# Refining a minibinder against an S26 peptidase domain

The target, a peptidase S26 domain-containing protein from Actinomycetes: MSGATALAVAGGAGLLWLRRTWLVVDVIGESMAPAFRDGDRVLVRRGRAEALRVGDVIVFGGPLHDDDRPPPGSVRPAMVVKRVAALPGDPMPDAVAAQDGGTTVPSASMVLLGDNADQSVDSRVWGPVRVDGVRGLVVRRIAPRPGREEHGVPARS

The starting design, a 77-residue minibinder: MPEIRRVRVILKDPDHTVLASAEVDAVQEGNWLRVEANLDRETGEPLVAYLPAKIRKGGEVAVELDDGRHYRIQLLD

The predicted pose of the binder on its target:
Amino acid sequence: MSGATALAVAGGAGLLWLRRTWLVVDVIGESMAPAFRDGDRVLVRRGRAEALRVGDVIVFGGPLHDDDRPPPGSVRPAMVVKRVAALPGDPMPDAVAAQDGGTTVPSASMVLLGDNADQSVDSRVWGPVRVDGVRGLVVRRIAPRPGREEHGVPARS
Amino acid sequence: MPEIRRVRVILKDPDHTVLASAEVDAVQEGNWLRVEANLDRETGEPLVAYLPAKIRKGGEVAVELDDGRHYRIQLLD
């Protein structure tokens, strides 16, 4: 098992490093289809906006803007998985320009888009969002567990 | 613009199996669409969530619960 291998190689300190650096995150919804589907799991490298590139897939946890918050007492939206479409100083993508009116991406901001435009709530609605809202970089998709609830219940076979 | 919009709310377990779903009216309150749904029979707690009013038809938001379950909320109109 990979956990046992990590202990054998790295010892306790290395295991703590691995657990703080890496996450496995469930994809919820279809906003990144077809690249990622609801129920897919992804390996995420924790970290902030450093060295982001256009085309990177990231986990974003907000805030969207300094002053744009839902009413108090509401349930907060989940962290989202989106693709970086533009970084500070880049031209504003056409998909966002009609909503935001700006021509270039402001400093400390970025444009996030889901790959499935029809179902994605992203910068097409939000406009540019703060780069400090990044929680990690999606490194790869992990194969879905075969037969999750479907393992024990043959509903999909 | 209409004050009321139609949403589908889906409650799912951590394995992404649908536990319940309903279509409900969302009420526009300024820049937000307020969604309220009573789907959680295990806890009895209602969902109260706010979506950006600029959300387009088909747009979807997720809400994670502390117990690993989640809601998916999709705008239908």
């Amino acid at each position: 098992m990979s956990g046992a291998t990590a202990l054998a190689v790295a010892g306790g300190a290395g295991l703590l490093w691995l657990r703080r650096t890496w996450l496995v995150v469930d994809v919820i919804g279809e906003s990144m289809a077809p690249a990622f589907r609801d129920g897919d799991r992804v390996l995420v490298r924790r970290g902030r906006a450093e060295a982001l590139r256009v085309g990177d897939v990231i986990v974003f946890g907000g805030p969207l803007h300094d002053d744009d918050r839902p009413p108090p007492g509401s349930v907060r939206p989940a962290m989202v998985v989106k693709r970086v479409a533009a970084l500070p100083g880049d031209p504003m993508p056409d998909a966002v320009a009609a909503q935001d009116g700006g021509t270039t991406v402001p400093s400390a901001s970025m444009v996030l888009l889901g790959d499935n435009a029809d179902q994605s709530v992203d910068s097409r609605v939000w406009g540019p969002v703060r780069v400090d809202g990044v929680r990690g970089l999606v490194v790869r998709r992990i194969a879905p567990r075969p037969g999750r609830e479907e393992h024990g219940v043959p509903a999909r076979s | 613009m209409p004050e009321i919009r139609r949403v589908r709310v889906i409650l799912k377990d951590p394995d992404h199996t649908v536990l319940a779903s309903a279509e409900v009216d969302a009420v526009q309150e300024g820049n937000w669409l307020r969604v309220e749904a009573n789907l959680d029979r295990e806890t009895g707690e209602p969902l109260v969530a706010y979506l950006p009013a600029k959300i387009r038809k088909g747009g979807e938001v997720a809400v994670e619960l502390d117990d690993g379950r989640h809601y998916r909320i999709q705008l239908l109109d």

The site consists mostly of target loops. Binder strands 4 and 5 form backbone hydrogen bonds with target Val75, Ala78 and Gln119. Binder side chains gather around the target's nonpolar Ile28 and Val121, while binder Lys12, His16 and Arg72 meet its acidic Asp38.

All structures and binding effects here are computed, not measured in a laboratory. Each round is compared with the working design, the best sequence up to that point.

## Round 1: R56E

What does reversing the charge of binder loop residue Arg56 do?

Result: R56E ranks far lower. Arg56 hydrogen-bonds to the backbone of target Ala117 but sits near the like-charged target Arg124. Glutamate might seem a better neighbor, yet the variant has no reliable binding pose. The position may need a hydrogen-bond donor, which glutamate's side chain lacks.

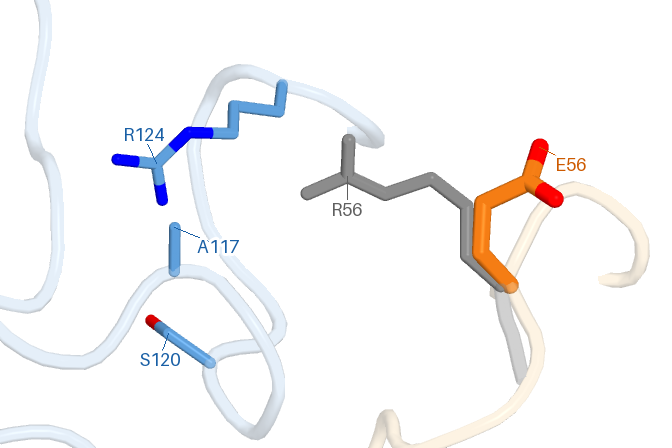
R56E on the earlier pose, with the old side chain gray, the new one orange, and target Ala117, Ser120 and Arg124 blue. Dashes in these pictures mark polar contacts in a single prediction; the discussion ignores those that don't recur across predictions.

## Round 2: V48G

How does glycine fare in place of binder Val48, on strand 4?

Result: Predicted affinity is much lower. Val48 pairs backbone to backbone with target Val75. Glycine could make the same bond, but its flexibility probably loosens the strand, and the binder's placement becomes uncertain.

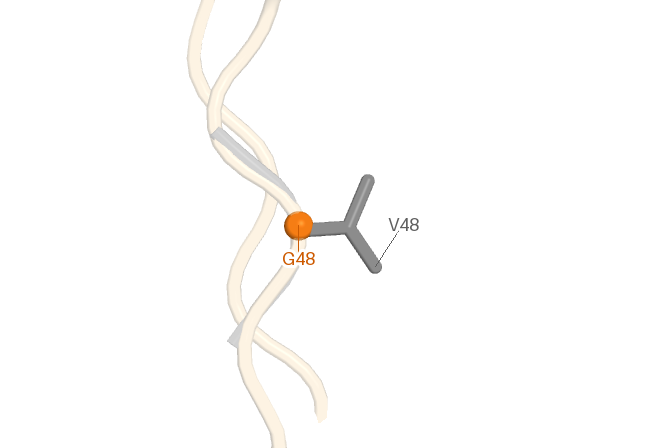
V48G laid onto the earlier pose.

## Round 3: Y50I, G58A, E60R and H70F

What follows from replacements across binder strands 4, 5 and 6?

Result: The predicted effect is strongly negative. Originally, binder Tyr50 rests against target Pro71 and Ser74, and binder His70 against target Ile28. Binder Gly58 grazes target Asp118 and Gln119, and binder Glu60 pairs with the latter's backbone. No dependable complex emerges, and no single replacement can be blamed.

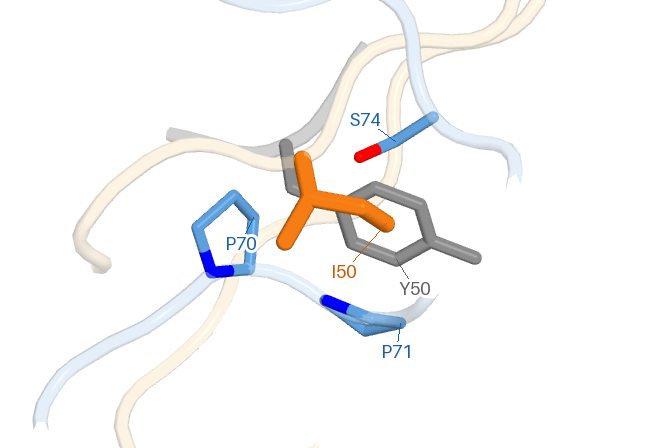
Y50I on the earlier pose, beside target Pro70, Pro71 and Ser74.

## Round 4: H16R, R41E, E64P and Q74E

How do these loop and strand replacements work together?

Result: The variant ranks far lower. Binder His16 normally hydrogen-bonds to target Asp38, and binder Glu64 lies against target Ile28 and Ala78. The binder's Arg41 and Gln74 make little or no contact. Proline in a strand is a plausible culprit, but the edits are not separated and the new pose is unresolved.

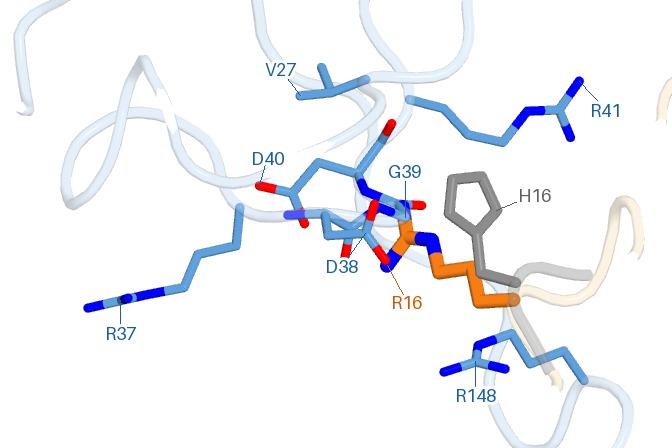
H16R on the earlier pose, near target Arg37, Asp38 and Gly39.

## Round 5: R72I

What if binder Arg72, on strand 6, becomes nonpolar?

Result: Predicted affinity is about the same. Isoleucine keeps the contact with target Ile28 but gives up target Gly29 and the salt bridge to target Asp38. A new hydrogen bond from binder Glu60 to the backbone of target Glu30 may compensate. The working design keeps arginine.

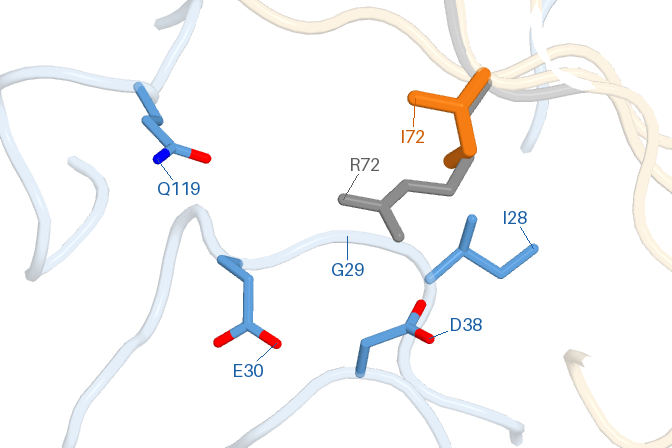
R72I with target Ile28, Gly29, Glu30 and Asp38.

## Round 6: D15R, P52I, E60P and R72M

What comes of removing one proline and adding another, alongside two more replacements?

Result: The set is computed to be highly unfavorable. It alters binder Pro52, which leans on target Val125, and binder Glu60, which pairs with target Gln119. It also removes binder Arg72's salt bridge and reverses the charge of binder Asp15 near target Arg145. Without a trustworthy pose, the cause stays open.

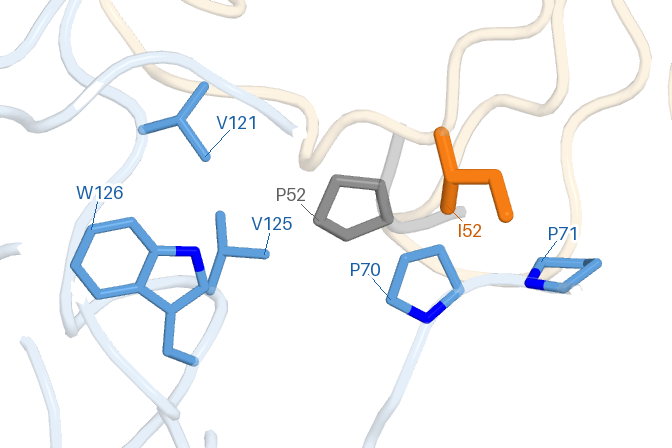
P52I on the earlier pose, near target Val121, Val125 and Trp126.

## Round 7: E64P

What does proline do at binder position 64 alone?

Result: E64P ranks far lower. Glu64 sits on strand 5 against target Ile28 and Ala78, whereas the variant finds no convincing placement. Proline restricts the backbone and probably distorts the strand. This replacement could account for round 4, though it does not clear the others.

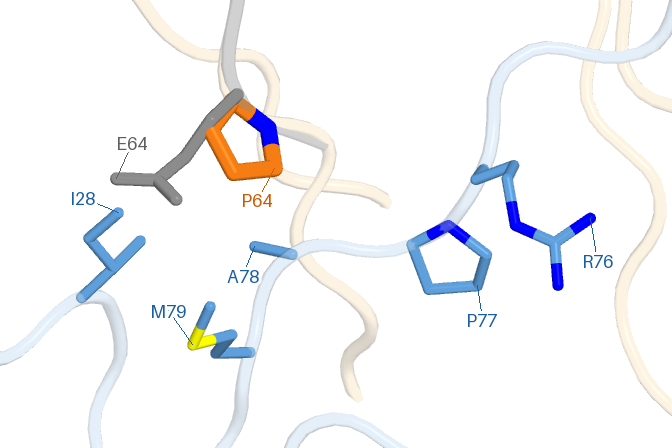
E64P on the earlier pose, beside target Ile28, Pro77 and Ala78.

## Round 8: E64R

How does arginine fare at the same position?

Result: Predicted affinity is higher, and E64R enters the working design. Arginine preserves the packing against target Ile28 and Ala78 and adds a hydrogen bond to the backbone of target Asp26. Its long stem seems to cover the nonpolar patch while its tip reaches a polar partner.

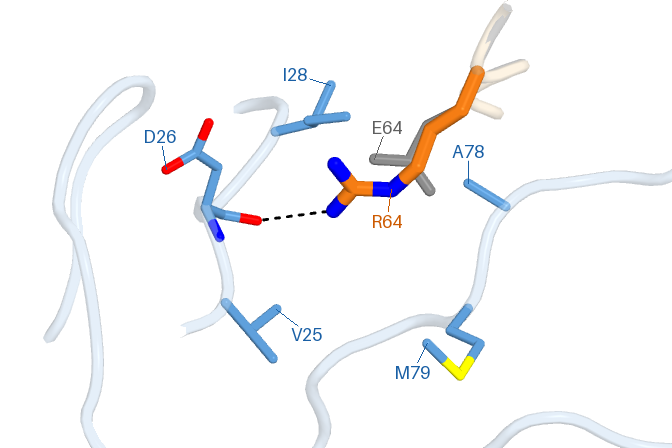
E64R with target Asp26, Ile28 and Ala78.

## Round 9: E60P

What happens when binder Glu60 alone becomes proline?

Result: The predicted effect is large and negative. Glu60 shares a backbone hydrogen bond with target Gln119. Proline has no amide hydrogen and suits strand pairing poorly, which may explain why no clear binding mode remains.

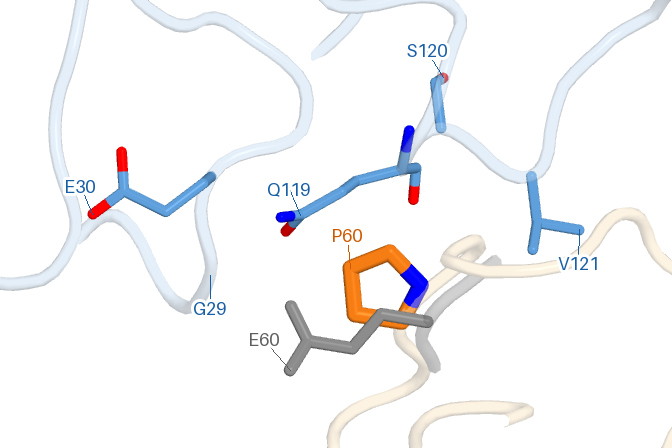
E60P on the earlier pose, near target Gln119, Ser120 and Val121.

## Round 10: I55L

How does leucine compare with its isomer at binder loop position 55?

Result: I55L ranks much lower. Ile55 nestles against target Val121, but with leucine the complex is uncertain. Branching may matter to the fit or the loop's shape, although the contacts do not explain so large a drop.

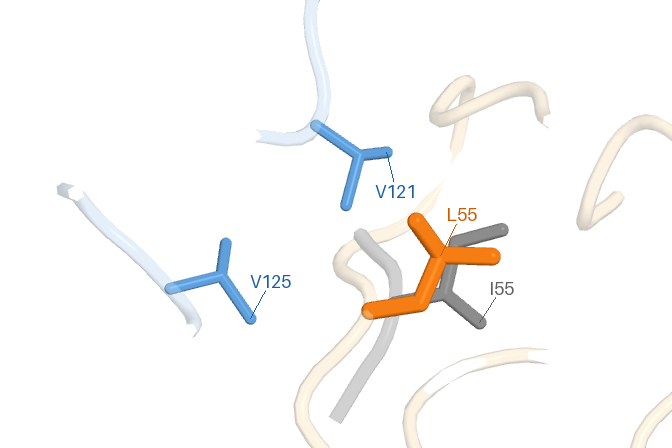
I55L with target Val121 and Val125.

## Round 11: A49V, R56F, E60W and A62H

What do three ring-bearing side chains and a valine bring?

Result: Predicted affinity falls sharply. Binder Ala62 touches target Ile28 and pairs with the backbone of target Ala78, so histidine may be too bulky there. The set also changes the binder's hydrogen-bonding Arg56 and Glu60 and its peripheral Ala49. The pose is unreliable, and any of these could contribute.

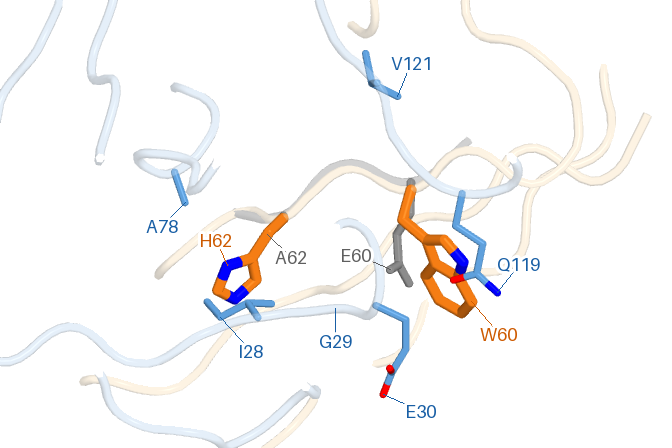
A62H and E60W on the earlier pose, near target Ile28, Ala78 and Gln119.

## Round 12: V61P

How does the binder respond to proline at Val61?

Result: V61P is computed to be very unfavorable. Valine contacts target Val121 and lies between the backbone-paired binder residues Glu60 and Ala62. The variant cannot be placed with confidence, again suggesting that strand 5 needs a regular backbone.

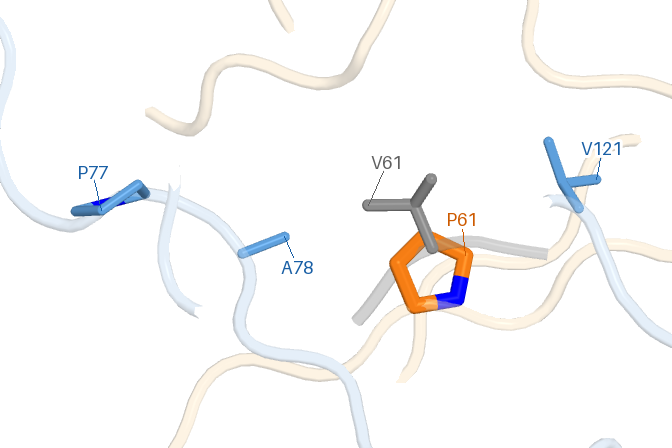
V61P with target Pro77, Ala78 and Val121.

## Round 13: D15W

What if binder loop residue Asp15 becomes tryptophan?

Result: D15W ranks higher and joins E64R in the working design. Just before this replacement, Asp15 forms a salt bridge with target Arg145. Tryptophan instead lies against target Arg145 and Arg148. Aromatic rings pack well with arginine, and that may be worth more here than a charge pair competing with water.

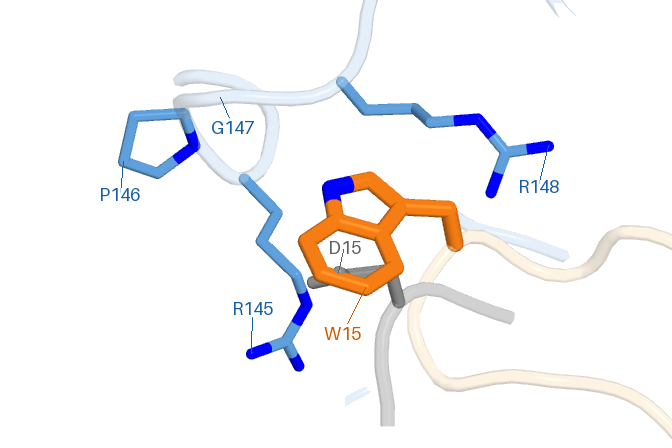
D15W with target Arg145, Pro146, Gly147 and Arg148.

## Round 14: G59Y

What does tyrosine do in place of binder Gly59, on strand 5?

Result: Predicted affinity is far lower. Glycine only brushes target Asp118, Gln119 and Val121, and tyrosine yields no well-defined complex. There may be no room for a ring, or the backbone may need glycine's unusual angles.

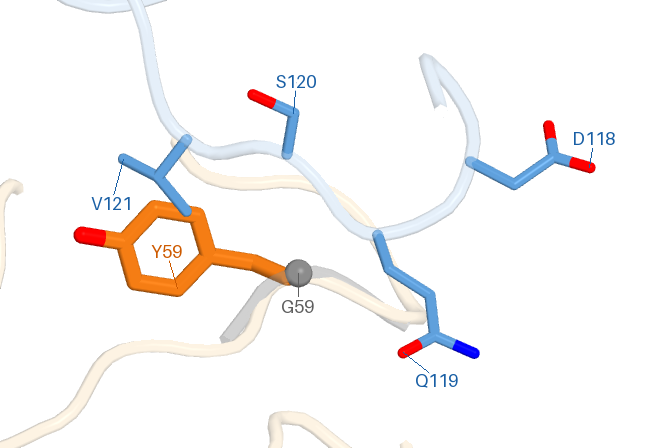
G59Y on the earlier pose, beside target Asp118, Gln119 and Val121.

## Round 15: V63M

How does a longer nonpolar side chain fare at binder Val63?

Result: The predicted effect is roughly neutral, so valine stays. Methionine keeps the contact with target Val75 and also reaches target Pro77. Meanwhile, binder Arg64 loses its contacts with target Asp26, Ile28 and Ala78, perhaps cancelling the gain.

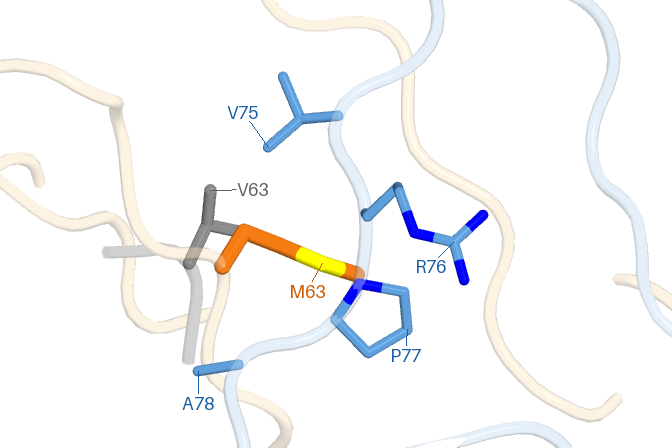
V63M with target Val75, Pro77 and Ala78.

## Round 16: T17E

What does a negative charge do at binder loop position 17?

Result: T17E ranks about the same and is not kept. Threonine has no consistent partner, and glutamate only skims target Arg148, apparently too lightly to matter.

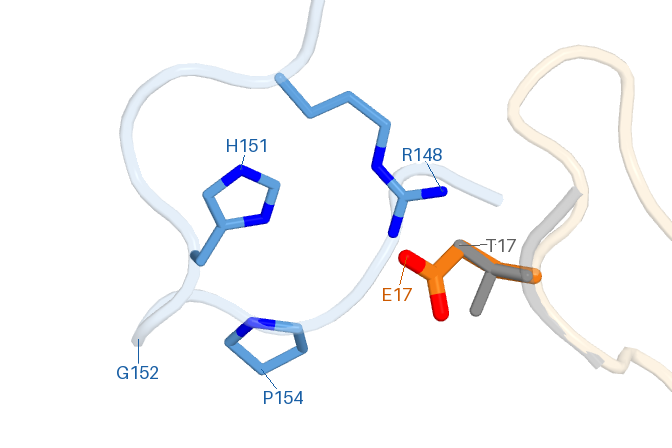
T17E with target Arg148 and His151.

## Round 17: T17E, R56N, V63M and L75A

What happens when the previous two replacements are combined with R56N and L75A?

Result: The predicted effect is positive, and all four enter the working design. Binder Arg56 by now only grazes target Arg124, whereas asparagine hydrogen-bonds to the backbone of target Ser120. Binder Met63 adds contact with target Pro77, while binder Arg64 loses a hydrogen bond to the backbone of target Met79. Binder positions 17 and 75 have no stable target contact before or after.

Since T17E and V63M are each neutral alone, the gain may come from R56N, L75A or the combination.

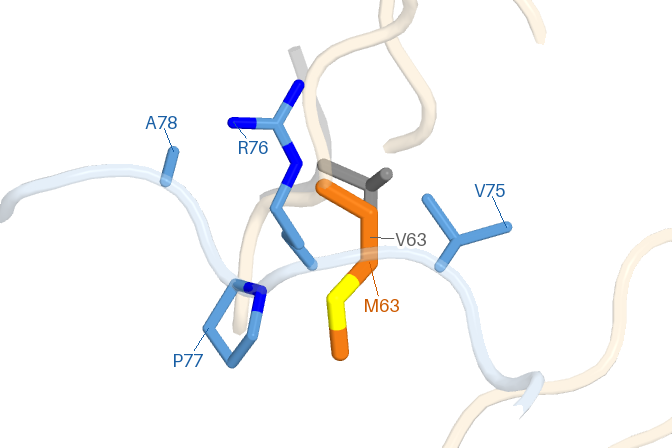
V63M beside target Val75, Arg76, Pro77 and Ala78.

## Round 18: Q74A

What does trimming binder Gln74, on strand 6, do?

Result: Q74A ranks far lower. Glutamine makes only glancing contact with target Gln119, yet alanine leaves the binding pose in doubt. The contacts do not explain this loss.

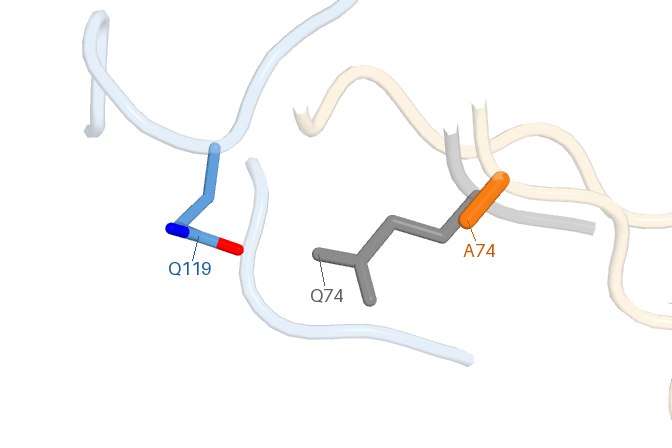
Q74A with target Gln119.

## Round 19: E17T

What if binder Glu17 returns to threonine?

Result: Predicted affinity is essentially unchanged, and glutamate stays. Neither residue engages the target steadily. Binder His16 loses its hydrogen bond to the backbone of target Gly39, and binder Arg64 its packing with target Ile28 and Ala78, at no evident cost. T17E therefore probably contributes little in round 17.

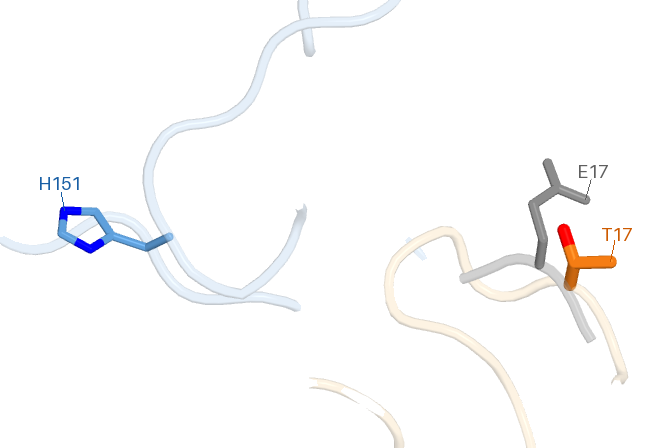
E17T with target His151.

## What this target wants from a binder

The best design overall comes from round 17. It carries D15W, T17E, R56N, V63M, E64R and L75A, ranks far higher than the start, and has a confidently predicted interface.

Its sequence: MPEIRRVRVILKDPWHEVLASAEVDAVQEGNWLRVEANLDRETGEPLVAYLPAKINKGGEVAMRLDDGRHYRIQALD

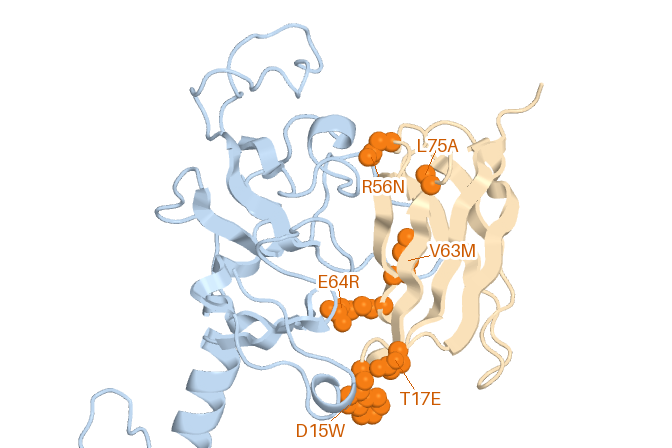
The final complex, with the target pale blue, the binder pale orange, and side chains that differ from the start as orange spheres.

The predictions favor intact backbone pairing, from binder Val48, Glu60 and Ala62 to target Val75, Gln119 and Ala78, respectively. Nonpolar packing surrounds it: binder Ile55 and Val61 cover target Val121, and valine or methionine at binder position 63 meets target Val75. The binder's aromatic Trp32 and Tyr50 lie along the target loop around Pro70, though neither is tested alone.

The clearest predicted gains come from arginine at binder position 64, which reaches the backbone of target Asp26, and tryptophan at binder position 15, against target Arg145. Binder position 56 appears to suit a hydrogen-bond donor such as asparagine or arginine. Binder Lys12, His16 and Arg72 remain around target Asp38, although isoleucine serves about as well at 72.

The predictions argue against proline at binder positions 60, 61 and 64, glycine at 48, glutamate at 56 and a large ring at 59. They also favor leaving binder Ile55 and Gln74 alone, since even modest-looking replacements there carry a large predicted cost.